# Side-chain substitutions in a minibinder against a bacterial phosphoesterase

The target was a bacterial phosphoesterase.

Target sequence: MIGILSDSHDNLTRVREAVRLFNDAGCDLVIHAGDFVAPFTVEELRNLRAPVKAVYGNCDGEKAGLARAFAGLGEIRAAPLRFTHAGRRFAVCHLDGAARKLADAKAGDVVVFGHTHRPSSERRNGVLLVNPGEAGGWLRGKSTVVLLDPAVLAVEIVTL

Starting binder sequence: QVDIEKVKLELLMDVIKVFLKNGGKITLLDVMRTMLNVDDKYGPYMTAEEQEELYNYEQEIMKAVAEWRKANQ

Predicted structure:
Amino acid sequence: MIGILSDSHDNLTRVREAVRLFNDAGCDLVIHAGDFVAPFTVEELRNLRAPVKAVYGNCDGEKAGLARAFAGLGEIRAAPLRFTHAGRRFAVCHLDGAARKLADAKAGDVVVFGHTHRPSSERRNGVLLVNPGEAGGWLRGKSTVVLLDPAVLAVEIVTL
Amino acid sequence: QVDIEKVKLELLMDVIKVFLKNGGKITLLDVMRTMLNVDDKYGPYMTAEEQEELYNYEQEIMKAVAEWRKANQ
């Protein structure tokens, strides 16, 4: 099981809820598609039993602080981030335009993105595009995350 | 289809308007809400390259605001 969140925007309460959900679901990887914003958000993610793979978003101006906070937790970098997990190729970015380009290029089996704050799951040219929505819930009023089963590529959008 | 320099200017002016409306103060949440409104307005008309240019500009704004807030409480 893979946990996916994005656009947490300093909402520590919702980040704590996401951590509990992902640990309870037995996630072995968590993906954050950007917009943390402050490095203190990373401290809540340390309670995950899984490593975190992440990219920066447009609201992540304190990149050096985020990179330092990620020490020992996992990986954060400029998009795109590419890796293989559970036999599936992943590409992670923040912007929806970049996600569509990665899907059109068949850059992975799954493309994870954020930015729009609108949860979605769709197929584009045989590639699964996943946006977990805003974990923070501040800007559009509904906090969501995703649980992804990589064996069958089943997506569950979960309201926090 | 968009003039990306005009979009960047509109974002900056909207941030300034929020700052002035709030009596000379602004939160990071105020800035992020302003960014989302501009992204919603122009996003459907931007190329991926224009979207990346706006993304880089937004990161610089967030960095500057965060630094200003740390210095001024």

All structures and outcomes described here were predicted by computation, and none was measured experimentally.

## Trial 1

The binder received L36E, E52R, Y55H and A66N. L36 had packed against the target's H117, L139 and R140, E52 had grazed L95, and A66 had touched E62. Y55 had lain against the target's G57, N58, H94 and L95, hydrogen-bonding to the Y56 backbone.

The variant ranked far lower than the starting design and could not be placed reliably. Putting charged or more polar groups at the packed positions 36 and 55 may have been costly.

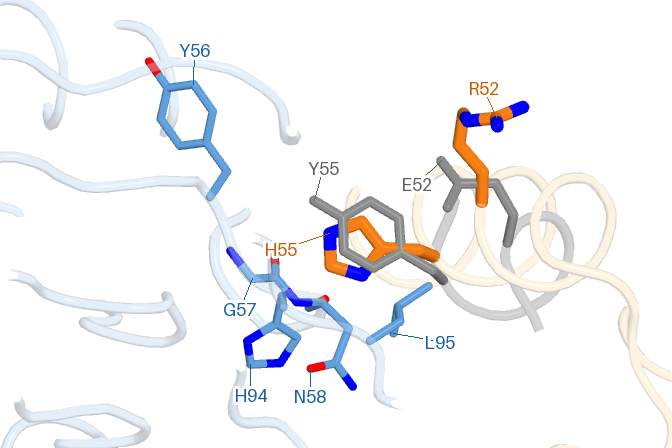
Y55H and E52R near the target's Y56, G57, N58, H94 and L95, with old side chains gray, new ones orange and target residues blue. The close-ups each come from a single predicted structure, whose polar contacts are dashed; the discussion ignores those that don't recur across predictions.

## Trial 2

D39Y, E52Q, E58D and A66M were combined. D39 had rested on the target's H115, E58 had packed against and hydrogen-bonded to its N58, and E52 and A66 had lain by its L95 and E62.

Predicted affinity decreased sharply. Y39 hydrogen-bonded to the target's D96, but the shorter D58 kept only its hydrogen bond, M66 found no lasting partner, and Q59 lost a backbone bond to the target's N58. These losses perhaps outweighed the gains.

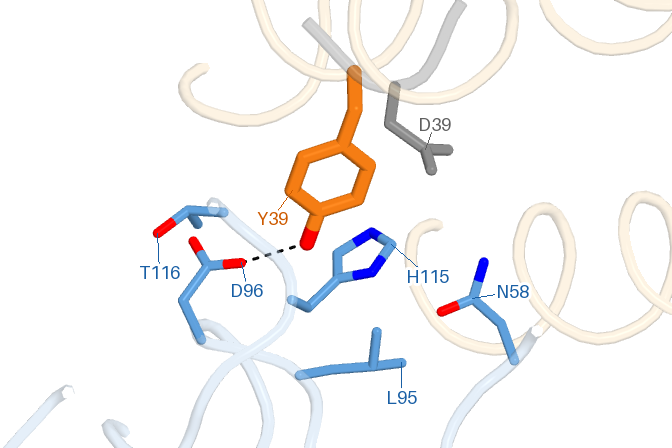
D39Y with the target's N58, D96 and H115.

## Trial 3

Next came E5D, M35E, D39F and E58Y. E5, on the binder's first helix, had no regular partner, M35 had brushed the target's C59, and D39 and E58 had met its H115 and N58.

This was a much poorer predicted binder. E35 and F39 both contacted the target's H115, but Y58 lost its hold, and Y55 and Q59 lost hydrogen bonds to the target's backbone. Loosening around the target's Y56–N58 loop was a plausible cause.

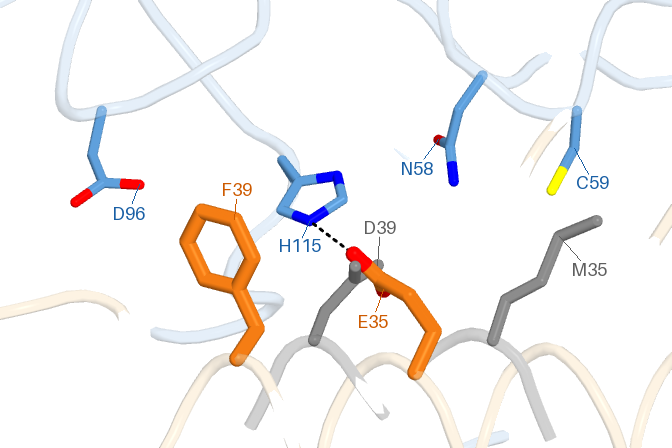
D39F and M35E beside the target's C59 and H115.

## Trial 4

The substitutions were M32E, R33E, D39Y and K63E. M32 had nestled against the target's H9, V37 and C59, while R33, D39 and K63 had touched its L139, H115 and G61, respectively.

The design was expected to be a far weaker binder. E32 formed hydrogen bonds but sat near the target's D7 and D35, where like charges probably repelled. E63 made no lasting contact.

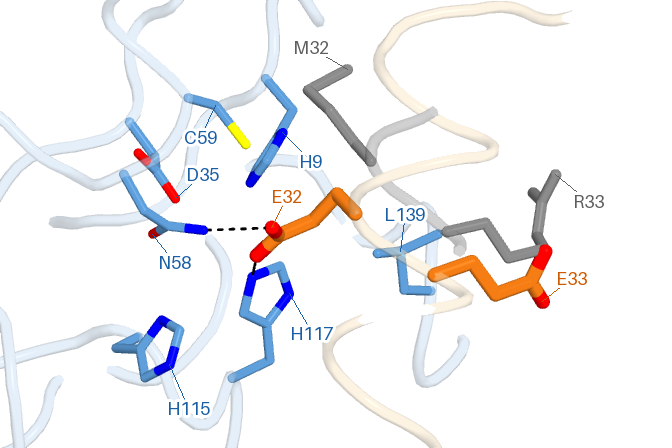
M32E and R33E among the target's H9, D35, C59 and L139.

## Trial 5

D39N and E58N replaced the binder's carboxylates at the target's H115 and N58 with neutral amides.

The variant ranked far lower, with no dependable binding arrangement. Since D39N preserved size, the loss of charge or the shorter reach at position 58 may have mattered.

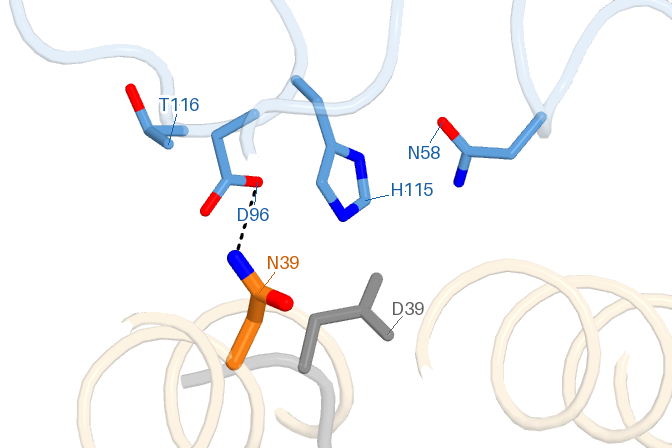
D39N near the target's N58, D96 and H115.

## Trial 6

This trial combined L29M, M35L, D40Q and Y55M. L29 had packed on the target's W138, M35 had grazed C59, and D40 had formed a salt bridge with R140. Y55 had contacted the target's Y56–N58 loop, H94 and L95.

Predicted affinity increased, and all four substitutions were carried forward in the best design so far. M29 stayed on the target's W138, L35 lay lightly by N58 and C59, Q40 packed on L139, and M55 covered G57, N58 and L95. The binder's D39 gained a hydrogen bond to the target's N58. Flexible methionine may have fitted the loop better than a rigid ring, although no substitution was tested alone.

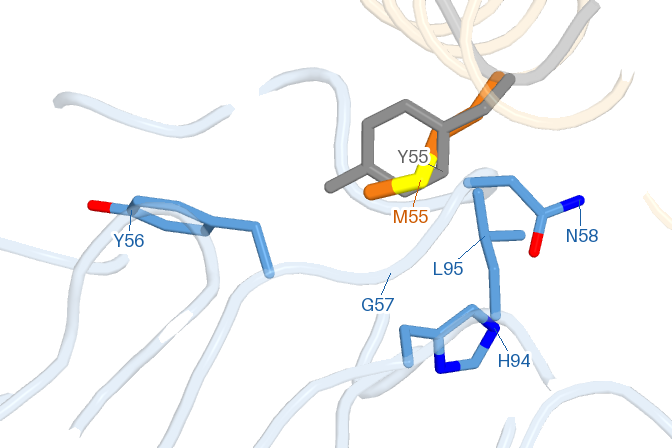
Y55M against the target's G57, N58, H94 and L95.

## Trial 7

L36N, D39P, M55H and M62W were introduced. L36 had packed on the target's H9, H117 and L139, D39 had engaged N58 and H115, M55 had covered G57, N58 and L95, and M62 had rested on C59.

A far poorer predicted binder resulted, and its placement was uncertain. Proline could have disrupted the binder's second helix, and tryptophan could have crowded the target's C59.

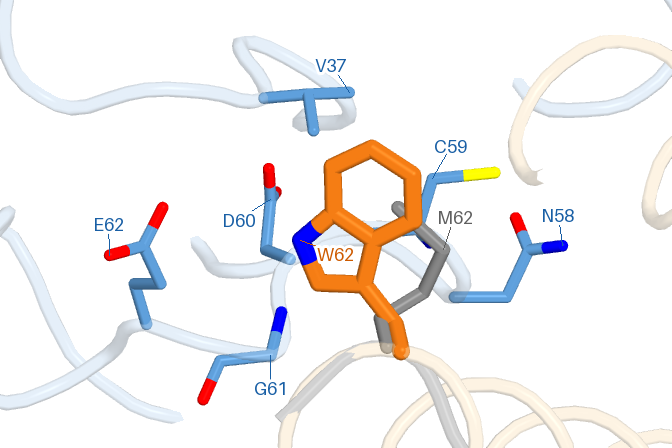
M62W near the target's V37 and C59, with the variant superimposed on the earlier design's pose.

## Trial 8

E49G and A66R changed two sites on the binder's third helix. E49 had formed a salt bridge with the target's K101, and A66 had packed on its E62.

The design ranked lower than the best design so far. R66 formed salt bridges with the target's D10 and E62, but G49 lost K101, and D39 and Q51 each lost a hydrogen bond. Glycine's tendency to loosen helices may have offset the new charge pairs.

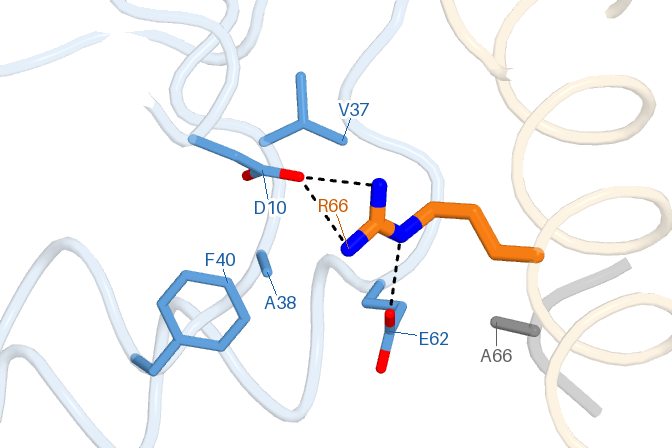
A66R with the target's D10, V37 and E62.

## Trial 9

The binder took D39A, A48V, Q59L and K63M. D39 had engaged the target's N58 and H115, A48 its G97 and K101, and K63 its G61. Q59 had hydrogen-bonded to the target's K63 and to its backbone at G57 and N58.

Predicted affinity fell steeply, and no reliable complex emerged. Alanine and leucine cannot form side-chain hydrogen bonds, so polar anchors at 39 and 59 were probably missed.

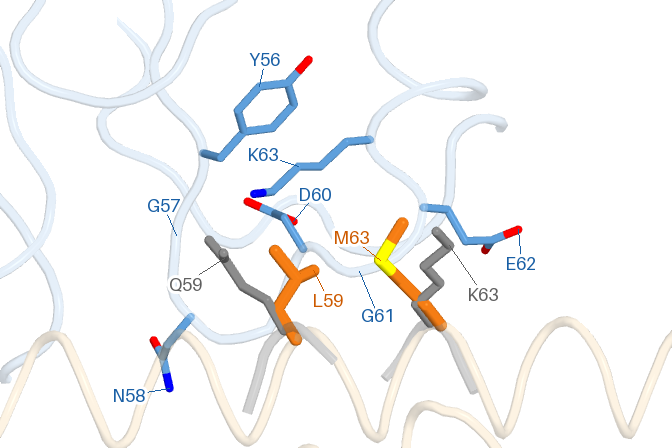
Q59L and K63M by the target's G57, G61 and K63, with the variant overlaid on the earlier pose.

## Trial 10

M29F was paired with D39A. M29 had leaned on the target's W138, and D39 had contacted its N58 and H115.

The variant was expected to be a much weaker binder and lacked a trustworthy pose. D39A again removed a hydrogen-bonding group, though a poorly fitting phenylalanine could also have contributed.

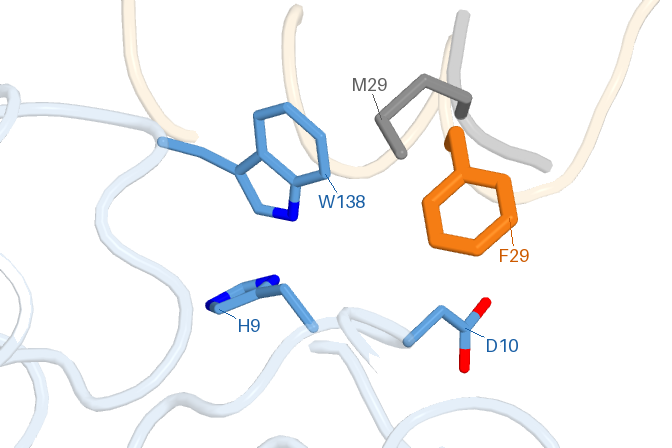
M29F near the target's H9 and W138, with the variant overlaid on the earlier pose.

## Trial 11

L28Y and R33M altered the binder's second helix. Neither old residue had maintained contact with the target in the best design so far.

The variant ranked higher, and both substitutions were carried forward. Y28 packed on the target's A38 and hydrogen-bonded to its E62, whereas M33 only brushed L139. Tyrosine's reach and hydroxyl likely extended the interface, but the two effects were not separated.

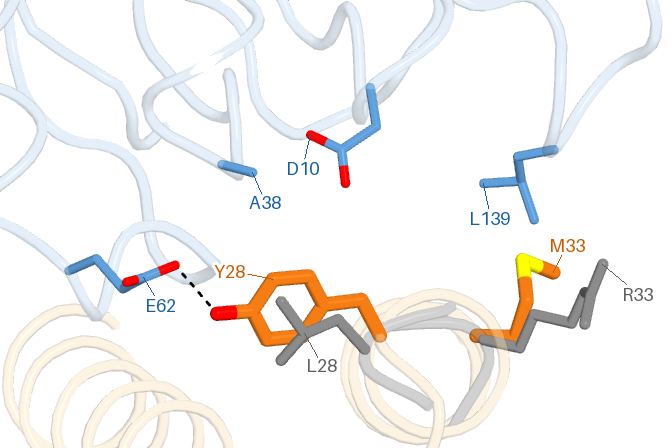
L28Y and R33M with the target's A38, E62 and L139.

## Trial 12

D39Y and Q40D changed adjacent residues. D39 had engaged the target's N58 and H115, while Q40 had packed on L139 and hydrogen-bonded to R140.

Predicted affinity dropped greatly. Y39 bonded to the target's D96, and D40 formed salt bridges with R118 and R140, but the binder shifted. Y28 lost its bond to the target's E62, and M32 left V37, suggesting that the new contacts came at the expense of the overall fit.

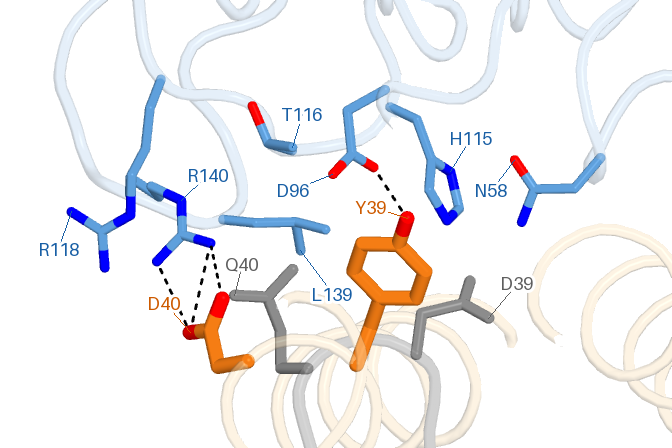
D39Y and Q40D near the target's D96, H115, R118 and R140.

## Trial 13

M32V and M62S shortened two methionines. Both had packed on the target's C59, and M32 had also reached H9 and V37.

This was a poorer predicted binder. V32 no longer reached the target's V37, and S62 only skimmed N58, C59 and G61. The smaller side chains probably left this patch underpacked.

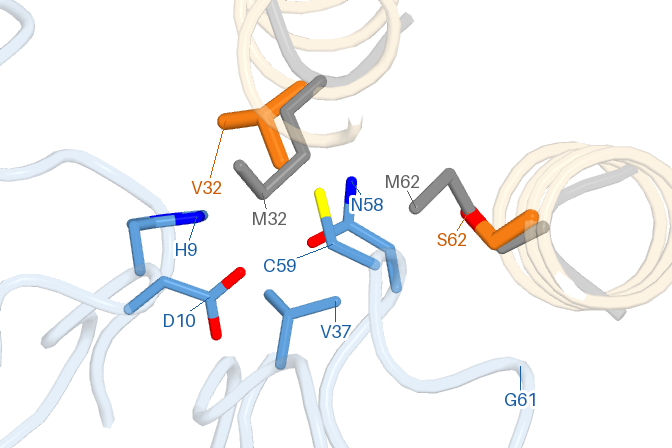
M32V and M62S around the target's H9, V37 and C59.

## Trial 14

Q51A, E58Y, Q59L and K63D ran along the third helix. Q51 had hydrogen-bonded to the target's D96 and G97 backbone, E58 to N58, and Q59 to G57, N58 and K63. The binder's K63 had touched the target's G61.

The design ranked far lower, and its position on the target was unresolved. Replacing several hydrogen-bonding side chains together likely left this helix poorly anchored.

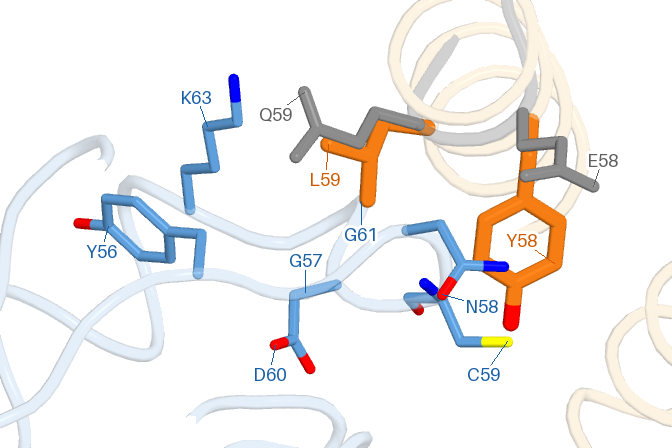
Q59L and E58Y by the target's G57, N58 and K63, with the variant overlaid on the earlier pose.

## Trial 15

Y28W accompanied Q51H. Y28 had contacted the target's A38 and E62, and Q51 had hydrogen-bonded to its D96 and G97.

A much weaker binder was expected. W28 merely grazed the target's D10 and E62, and H51 packed on L95 without glutamine's bonds. Both rings can hydrogen-bond, but their geometry apparently did not suit these partners.

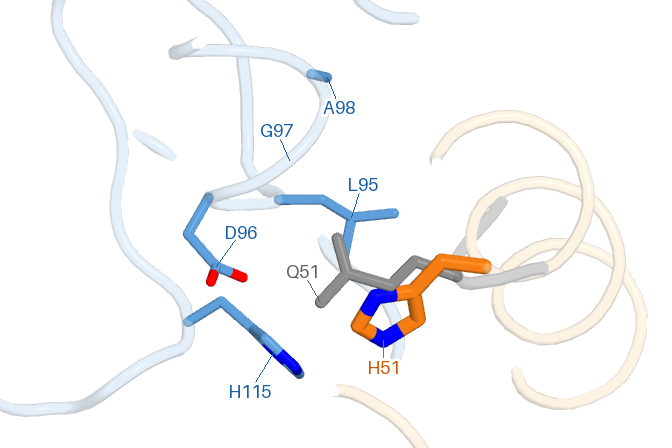
Q51H beside the target's L95, D96 and G97.

## Trial 16

Y28K and M62R introduced positive charges. Y28 had met the target's A38 and E62, and M62 had covered its C59.

Predicted affinity decreased greatly, with no credible pose. Despite nearby target acids, charged groups may have been poor replacements for the packing at these sites.

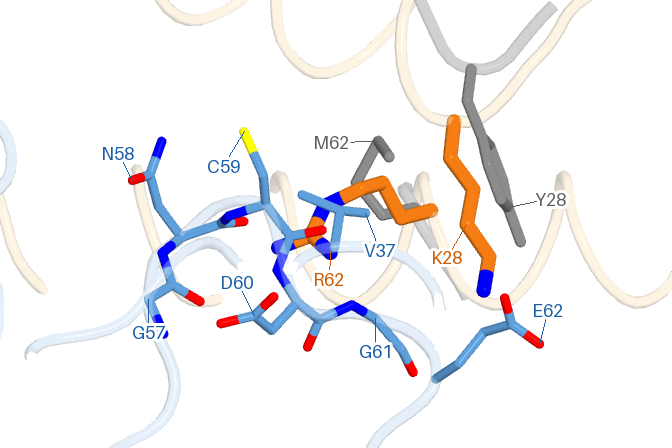
M62R and Y28K near the target's V37, C59 and E62, with the variant overlaid on the earlier pose.

## Trial 17

The substitutions were M32F, L36I, E49R and M62L. M32 had packed on the target's H9, V37 and C59, L36 on H9 and H117, and M62 on C59. E49 had paired with the target's K101.

The variant was a far poorer predicted binder. L62 stayed on the target's C59, but F32 lost H9, I36 traded H117 for L139, and R49 had no partner. Altered hydrophobic shapes and a positive charge near the target's K101 could both have hurt.

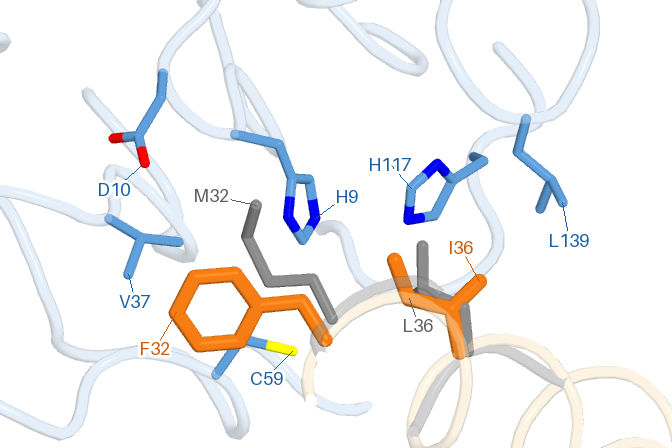
M32F and L36I among the target's H9, V37, C59, H117 and L139.

## Trial 18

T34I, L35E, Q40D and M55Y were combined. T34 had no regular partner, L35 had packed on the target's C59, Q40 had met L139 and R140, and M55 had covered G57, N58 and L95.

The design ranked far lower. E35 bonded to the target's H115 and D40 paired with R118 and R140, but Y55 retained only N58. The binder shifted, as it had with Q40D before, and its D39 approached the target's D96, probably unfavorably given their like charges.

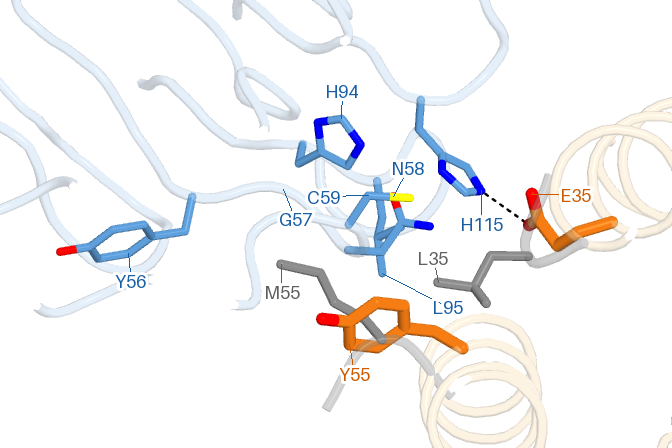
M55Y and L35E near the target's N58, C59, L95 and H115.

## The overall best design and what this target wants

The design from trial 11 was the overall best, carrying L28Y, L29M, R33M, M35L, D40Q and Y55M. It ranked higher than the starting design, and its interface was predicted with confidence.

Final binder sequence: QVDIEKVKLELLMDVIKVFLKNGGKITYMDVMMTLLNVDQKYGPYMTAEEQEELMNYEQEIMKAVAEWRKANQ

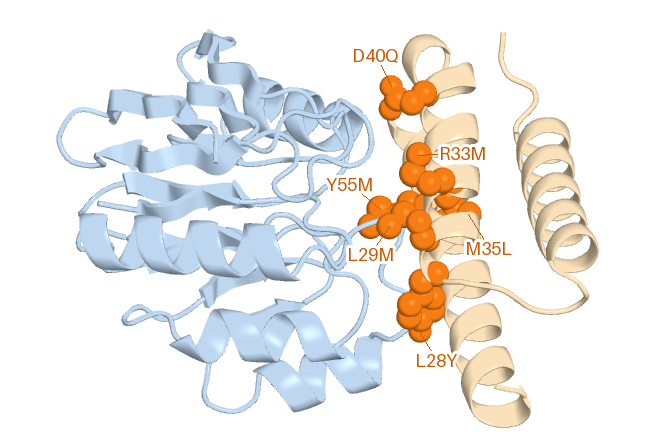
The final complex, with the target pale blue, the binder pale orange and side chains that differ from the start as orange spheres.

The predictions favored nonpolar, mostly flexible side chains on the binder's second and third helices. M32, L35 and M62 gathered around the target's C59, L36 lay on H9 and H117, M29 on W138, and M55 on G57, N58 and L95. Tyrosine at 28 added both packing on the target's A38 and a hydrogen bond to E62.

They also favored specific polar anchors: the binder's D39 and E58 at the target's N58, Q59 at G57, N58 and K63, Q51 at D96 and G97, Q40 at R140, and E49 opposite K101. Every variant replacing the binder's D39 or E58 ranked far lower, though always with other changes present.

The predictions argued against acids at binder positions 32, 35 and 36, against shrinking or greatly enlarging the methionines at 32 and 62, and against trading hydrogen bonds for hydrophobic bulk. Extra salt bridges did not compensate when established contacts were lost. Because substitutions always came in groups, these preferences remain inferences about individual positions.